# Substitutions in a minibinder against transcription elongation factor GreA

Target, bacterial GreA: MSNESNESNEIEQKKKKIKAELDKLKYEFKIELPKVIAEARAYGDLKENAEYHAARERQSFVQARIGQLGQQLAQLNDIDLSSLPADRVGYGSTVTVISRDTDDRVEFTFVSSNEVNPSEGKISLSSPVGLALQNKTVGDEVQVVIPTGKRTYYLEKLVTLHGNELEKKAE

Starting binder, a 74-residue helical miniprotein: RRRRRSRRERLRELRERIIEFLIDFFGADEQNAEEVLESEEGRERLREFIRRFFSGEGGREIAEMLEELFRALQ

A model of the two together, with the target as the first chain:
């Protein structure tokens, strides 16, 4: 086995997780939800109303999720690892930054805009935060504009999409 | 009938301000930002992320808005 296949395992693991979730959602969308909806319509007016609406809301959510995950999978299939920076912040990088004011740490991952979920620490590389950190590496300090001014953050840890892990602890 | 904002209207504005912040600062699209706020778990994770990222004064306003929204939804 070549070392290149080992370095791409993280991308393949992400694809595998996405494919598994897609399979579950597609089964729910195509098989389970139509049965639940049909059963809800067969029952009386009051029960059909509540269960029918809940099933329709789930159906809409599942359909949107299938679309979102499909786009993520297509993006992963199009990645050319040789064209991405191996030692700098870029698409798919996970970083740990430290506030120079408080020593608090936060970890987040740079994704495309359609994958952004701040509650999971996924933010856009093209956002103000992403632009400040783009092309930086461990040991760099960046200034990020926040609502009340600027804050300085130290880039302590970087994991690139290649699976390279870099770390330079702050003092 | 209309001399000041109702409690529900004020909470809707608060939610919209939080969504606008997520779009502007983190690059979320509107649907993803709304989905983050739909569940209690998503809101709690967002609260923790904001508290850690902004630390101190910079994040206080957003964290307070998020806490106010949480209490109103209980």

The site on GreA combined strand residues V106, F108 and Y153, a loop running through V116, P118 and I123, and a nonpolar patch around V129, I146 and P147. The starting binder covered it with F21, F25 and F26 from helix 1 and L46, F49, F53 and F54 from helix 3, while its N32 and S55 made hydrogen bonds.

Nothing here was made or measured; all structures and binding effects were computed. Each trial was compared with the current lead, initially the starting binder.

## Trial 1: R3E and F25W

With R3E and F25W introduced, predicted binding held about steady. In helix 1, F25 had rested on the target's V129, V144 and I146; the larger tryptophan lay across P128, V145, I146 and P147, apparently trading one nonpolar surface for another. Binder position 3 made no lasting contact. Neither substitution was kept.

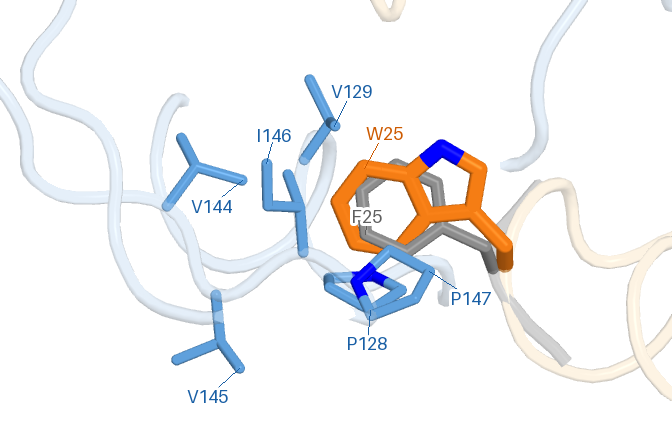
F25W by the target's P128, V129 and V144 to P147, with the old side chain gray, the new one orange and target residues blue. Each close-up shows one of several predicted models, with close polar atoms joined by dashes; the text counts only contacts that most of the models share.

## Trial 2: A28D, N32Q and F53M

Carrying A28D, N32Q and F53M, the binder was impaired in predicted binding. It could not be placed reliably, so explanations rest on the old contacts. Aspartate brought charge where A28 had touched the target's V116, glutamine lengthened a side chain that had hydrogen-bonded to the target backbone, and flexible methionine replaced a ring lying on V106, F108 and V129. Any could have been responsible.

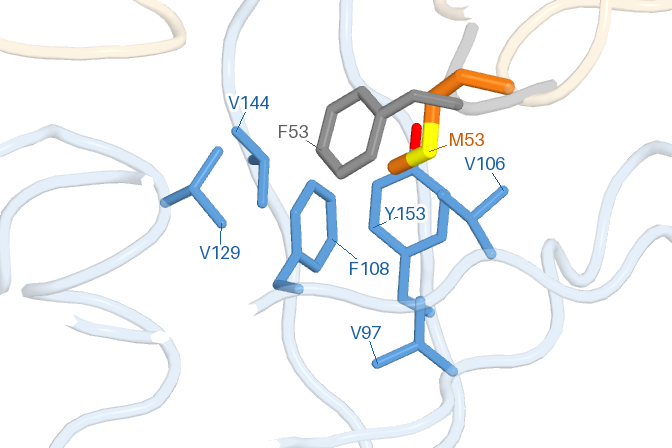
F53M with the target's V106, F108, V129 and Y153.

## Trial 3: F25I, A28K and F53R

According to the model, F25I, A28K and F53R sharply decreased binding. No dependable complex emerged. Binder positions 28 and 53 had both faced valines on the target, where long, charged side chains would probably pay for losing water without finding a partner. Isoleucine also removed the ring at position 25.

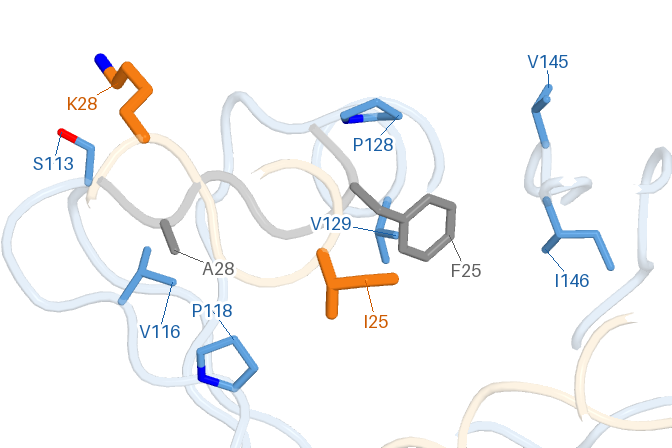
F25I and A28K, laid onto the earlier pose, near the target's V116, V129 and I146.

## Trial 4: F25I, E57Y and G58Q

When F25I, E57Y and G58Q entered the current lead, predicted binding declined, and the binder's position became uncertain. Its loop residues E57 and G58 had only grazed the target near R151. Isoleucine may have been too short to cover the patch under F25, although losing a flexible glycine could also have mattered.

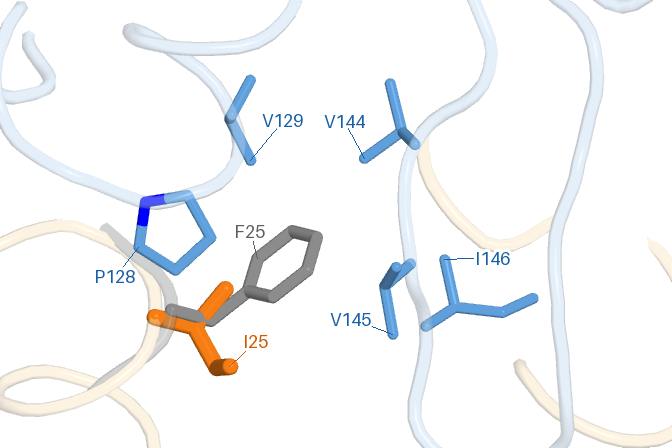
F25I, laid onto the earlier pose, beside the target's V129, V144 and I146.

## Trial 5: F26Y and E57D

With F26Y and E57D, the binder was predicted to bind less well and had no clear placement. F26, in helix 1, had sat against the target's P118 and I123, its backbone hydrogen-bonded to that of S124. Tyrosine added a hydroxyl that these nonpolar neighbors may not have accommodated. E57D shortened a peripheral side chain.

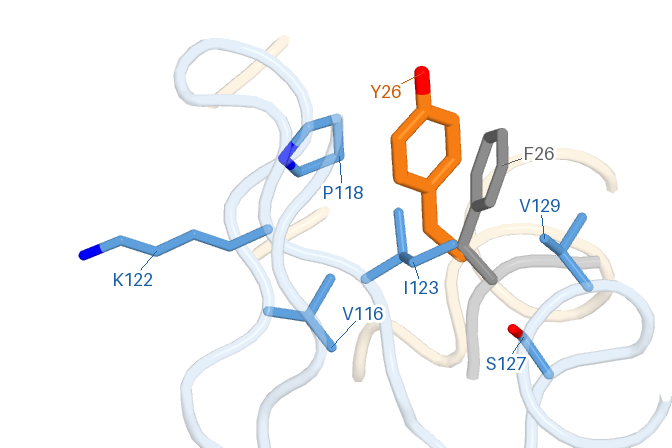
F26Y near the target's V116, P118 and I123.

## Trial 6: E38M and F53L

In the model, E38M and F53L left binding essentially unaffected. Leucine in helix 3 kept the contact with the target's V106 and the backbone hydrogen bond to Y153, and packed against Y153 in place of F108 and V129. A ring therefore seemed dispensable here. Binder position 38 stayed off the interface, and neither substitution was kept.

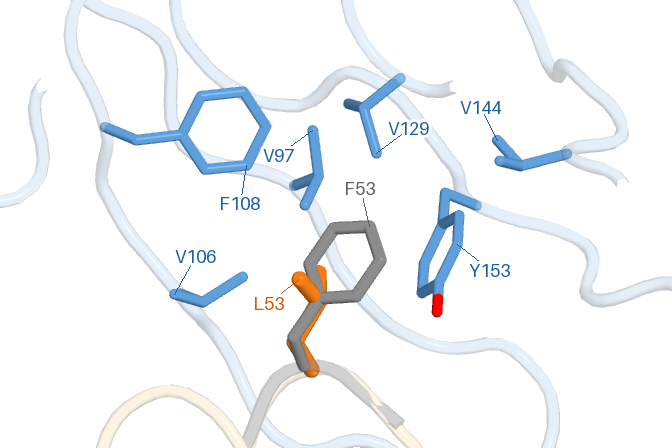
F53L among the target's V106, F108, V129 and Y153.

## Trial 7: F49L and F54S

Once F49L and F54S were introduced, predicted binding declined. The model offered no trustworthy arrangement. In helix 3, F49 had covered the target's V106, F108 and G121, and F54 had met I146. Smaller replacements, one of them polar, plausibly left too little nonpolar surface against the target.

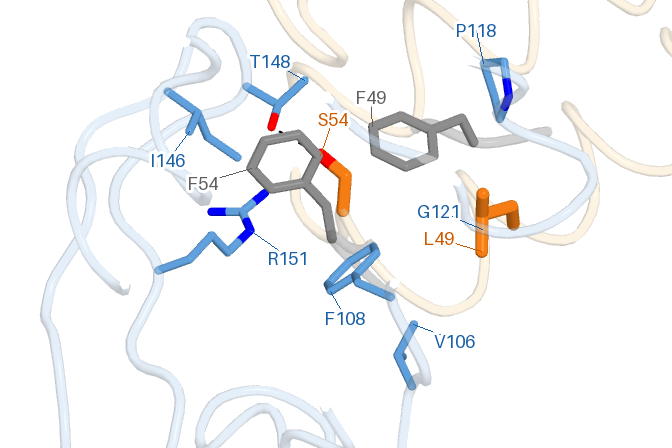
F49L and F54S with the target's V106, F108, G121 and I146.

## Trial 8: F26Y and E35Q

Bearing F26Y and E35Q, the binder had poorer predicted binding and an unresolved position. Its E35, in helix 2, had only brushed the target's R65. Tyrosine at position 26 had now accompanied a loss with different peripheral partners, strengthening the suspicion that its hydroxyl did not suit the surface of P118 and I123.

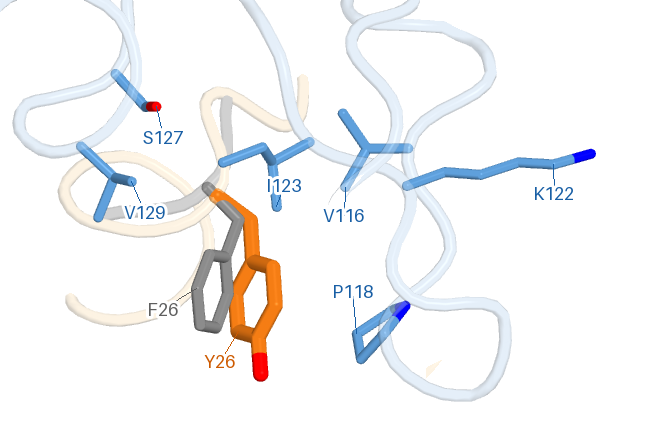
F26Y beside the target's P118, I123 and V129.

## Trial 9: F25W and V36I

The model indicated that F25W and V36I increased binding. Tryptophan again spread over the target's P128, V145, I146 and P147, where prolines offer good surfaces for an aromatic ring. In helix 2, V36 had packed against the target's N117, whereas isoleucine only skimmed V116 and P118.

The binder's D29 gained contact with S113 and N114, including a backbone hydrogen bond to S113, while its L22 loosened from P118 and its F49 left V106 and F108. F25W had brought no gain alongside R3E, so the benefit may have depended on this wider adjustment. Both substitutions entered the current lead.

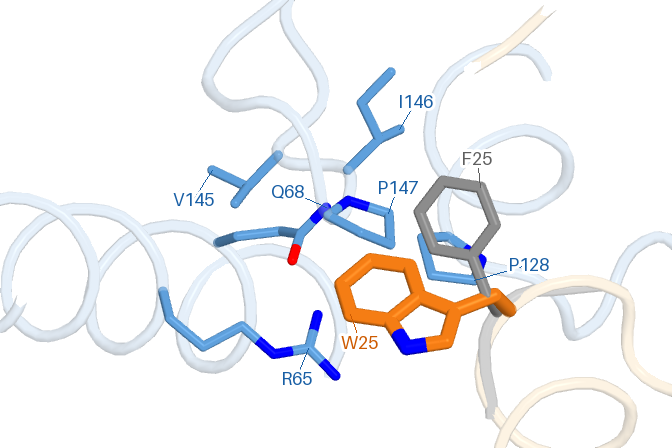
F25W, with the old binder laid onto the new pose, by the target's P128, V145, I146 and P147.

## Trial 10: A28Q, I36Y and F49V

When A28Q, I36Y and F49V were added, predicted binding fell steeply. No credible pose remained. Binder positions 28 and 36 both grew beside the target's V116, while position 49 lost the ring then resting on P118 and S119. Crowding at one part of this loop and underfilling at another could each have contributed.

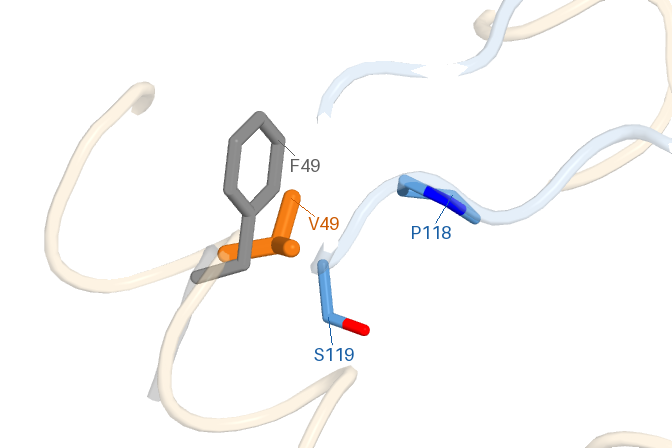
F49V, laid onto the earlier pose, next to the target's P118 and S119.

## Trial 11: E16R and F53L

Carrying E16R and F53L, the binder was improved in predicted binding. In the current lead, F53 had packed only on the target's V106 and F108. Leucine kept both, added Y153 and restored the backbone hydrogen bond to it. The binder's F49 returned to V106 and F108 and its I36 reached N117, although D29 loosened.

Leucine may have let helix 3 settle better against the strands. However, F53L had brought no gain in trial 6, and E16R, away from the interface, could have helped through charge or helix stability. Both were kept.

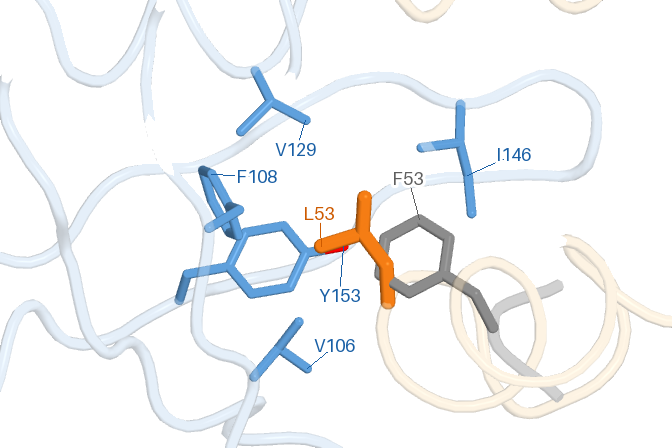
F53L against the target's V106, F108 and Y153.

## Trial 12: L22A, D29P and E34I

According to the model, L22A, D29P and E34I increased binding. The binder's loop residue D29 had been only marginally in contact with the target's S113 and N114; proline packed against both and may have stiffened the loop. Alanine gave up L22's faint contact with P118, position 34 remained off the interface, and the binder's I36 gained S119. All were carried forward, with their separate contributions unknown.

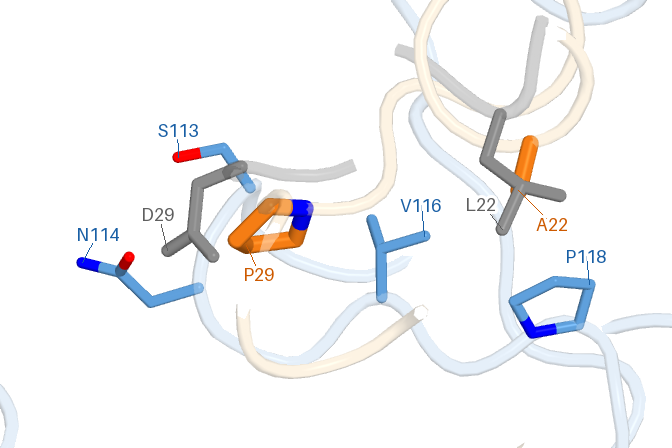
D29P and L22A near the target's S113, N114 and P118.

## Trial 13: L11I, G59A and A72L

With L11I, G59A and A72L introduced, predicted binding improved. Binder positions 11 and 72 had no steady target contact. In the loop, A59 grazed the target's P147 as well as T148, which glycine had already brushed, while the binder's L53 stopped packing on Y153. These contacts did not explain the gain, but all the substitutions were retained.

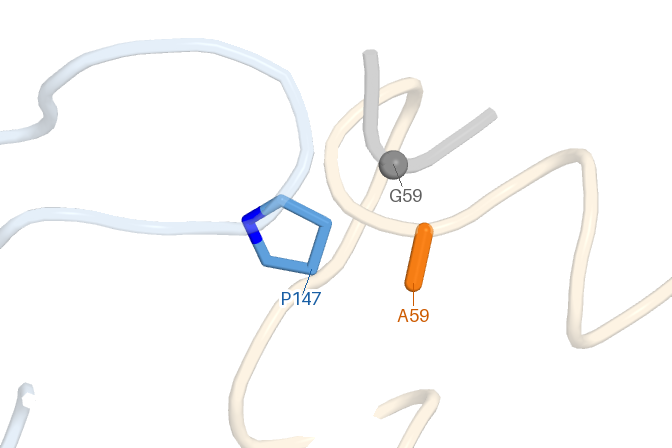
G59A beside the target's P147.

## Trial 14: R15E and E38S

Carrying R15E and E38S, the binder was impaired in predicted binding. Neither helical position touched the target steadily, before or after. The binder's S55 lost its hydrogen bond to the target's D104, although L53 regained packing on Y153. Any effect was presumably indirect, perhaps through charge or helix stability.

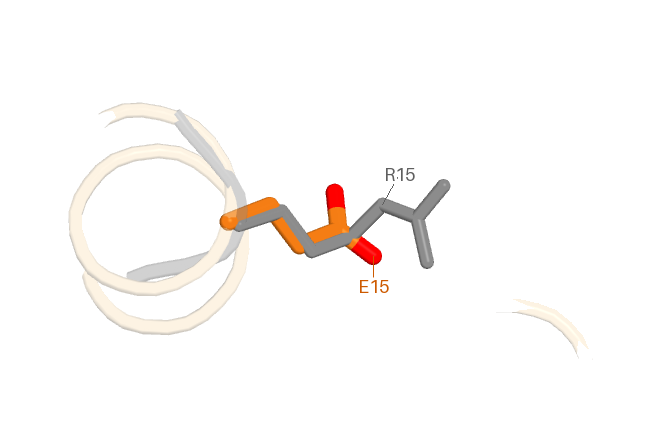
R15E, with the old binder laid onto the new pose and no target residue close enough to draw.

## Trial 15: S39N and E44R

In the model, S39N and E44R decreased binding. These positions, in a loop and helix 3, also lay off the interface, yet the binder's F21 and F54 both lost contact with the target's P147. A shift in how the helices sat together could account for that.

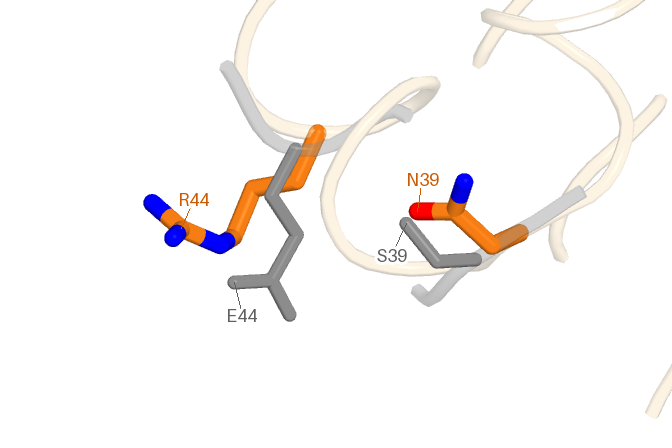
S39N and E44R, with no target residue close enough to draw.

## Trial 16: F49H and F54A

When F49H and F54A were introduced, predicted binding declined severely, leaving no reliable structure of the complex. The binder's F49 had by then spanned the target's V106, F108, P118, G121 and I123, and F54 had covered I146 and P147. A smaller, polar ring and a methyl group probably could not replace that nonpolar packing.

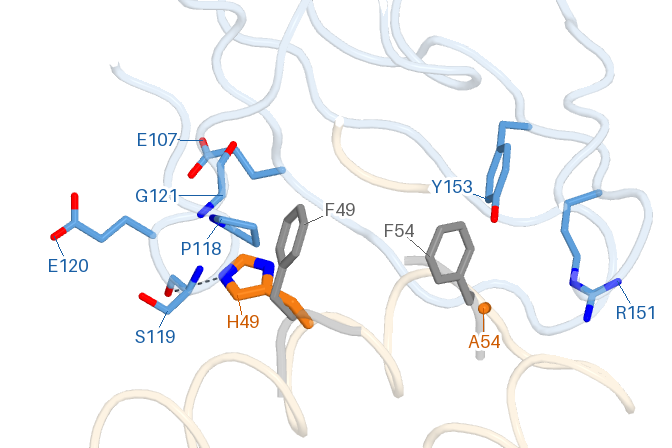
F49H and F54A near the target's P118, G121, R151 and Y153.

## Trial 17: L46I and F54V

With L46I and F54V, the binder was greatly impaired in predicted binding and could not be positioned with confidence. Its L46 had rested on the target's P118. Both replacements stayed hydrophobic but branched next to the backbone, which tends to disfavor helices, and valine may have fallen short of I146 and P147.

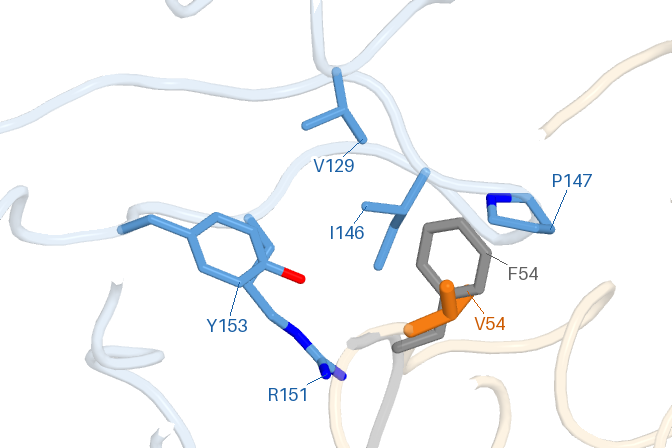
F54V, laid onto the earlier pose, by the target's I146, P147 and R151.

## Trial 18: F26W, G27A and F54A

The model indicated that F26W, G27A and F54A greatly decreased binding. The pose was again uncertain. Tryptophan added bulk against the target's P118 and I123, and alanine replaced a loop glycine lying near V116 and S124. Crowding was possible, but removing the binder's F54 ring might alone have sufficed.

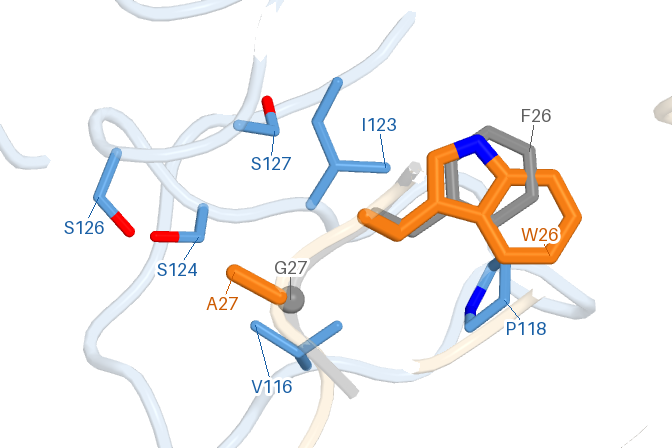
F26W and G27A, laid onto the earlier pose, near the target's V116, P118, I123 and S124.

## The final design

The best design came from trial 13 and was predicted to bind far better than the start, with a confidently modelled interface. It carried L11I, E16R, L22A, F25W, D29P, E34I, V36I, F53L, G59A and A72L.

Final binder: RRRRRSRRERIRELRRRIIEFAIDWFGAPEQNAIEILESEEGRERLREFIRRLFSGEGAREIAEMLEELFRLLQ

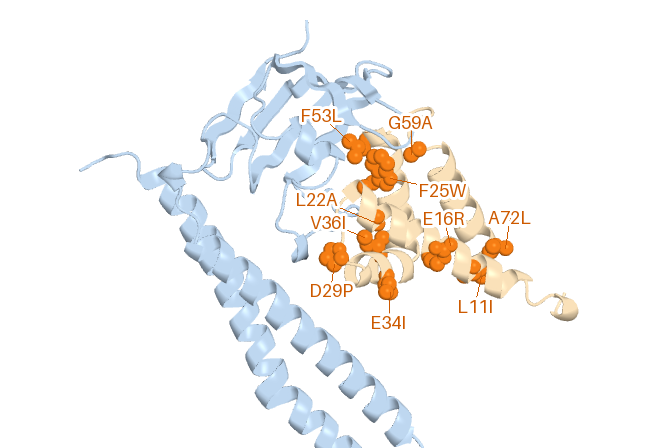
The final complex, with the target pale blue, the binder pale orange and side chains that differ from the start as orange spheres.

## What the predictions favor at this site

The predictions favored broad nonpolar coverage, though no substitution was tested alone. Binder F26 sat on the target's P118 and I123, F49 bridged that loop and the strand bearing V106 and F108, and F54 covered I146 and P147. Every variant that replaced any of these phenylalanines fared worse. Position 25 suited an aromatic side chain, with tryptophan spanning P128 and V145 to P147, and position 53 accepted leucine or phenylalanine against V106 and F108.

Around this core, the favored binder kept a small alanine at 28 against the target's V116, proline at 29 against S113 and N114, isoleucine at 36 and leucine at 46 by P118. Its N32 hydrogen-bonded to the backbone of N114 and V116, and its S55 to T102, D104 and R151.

The predictions argued against tyrosine at 26, isoleucine at 25, smaller side chains at 49 or 54, larger polar or charged ones at 28, and methionine or arginine at 53. Substitutions away from the interface also needed care, since some lowered predicted binding without touching GreA.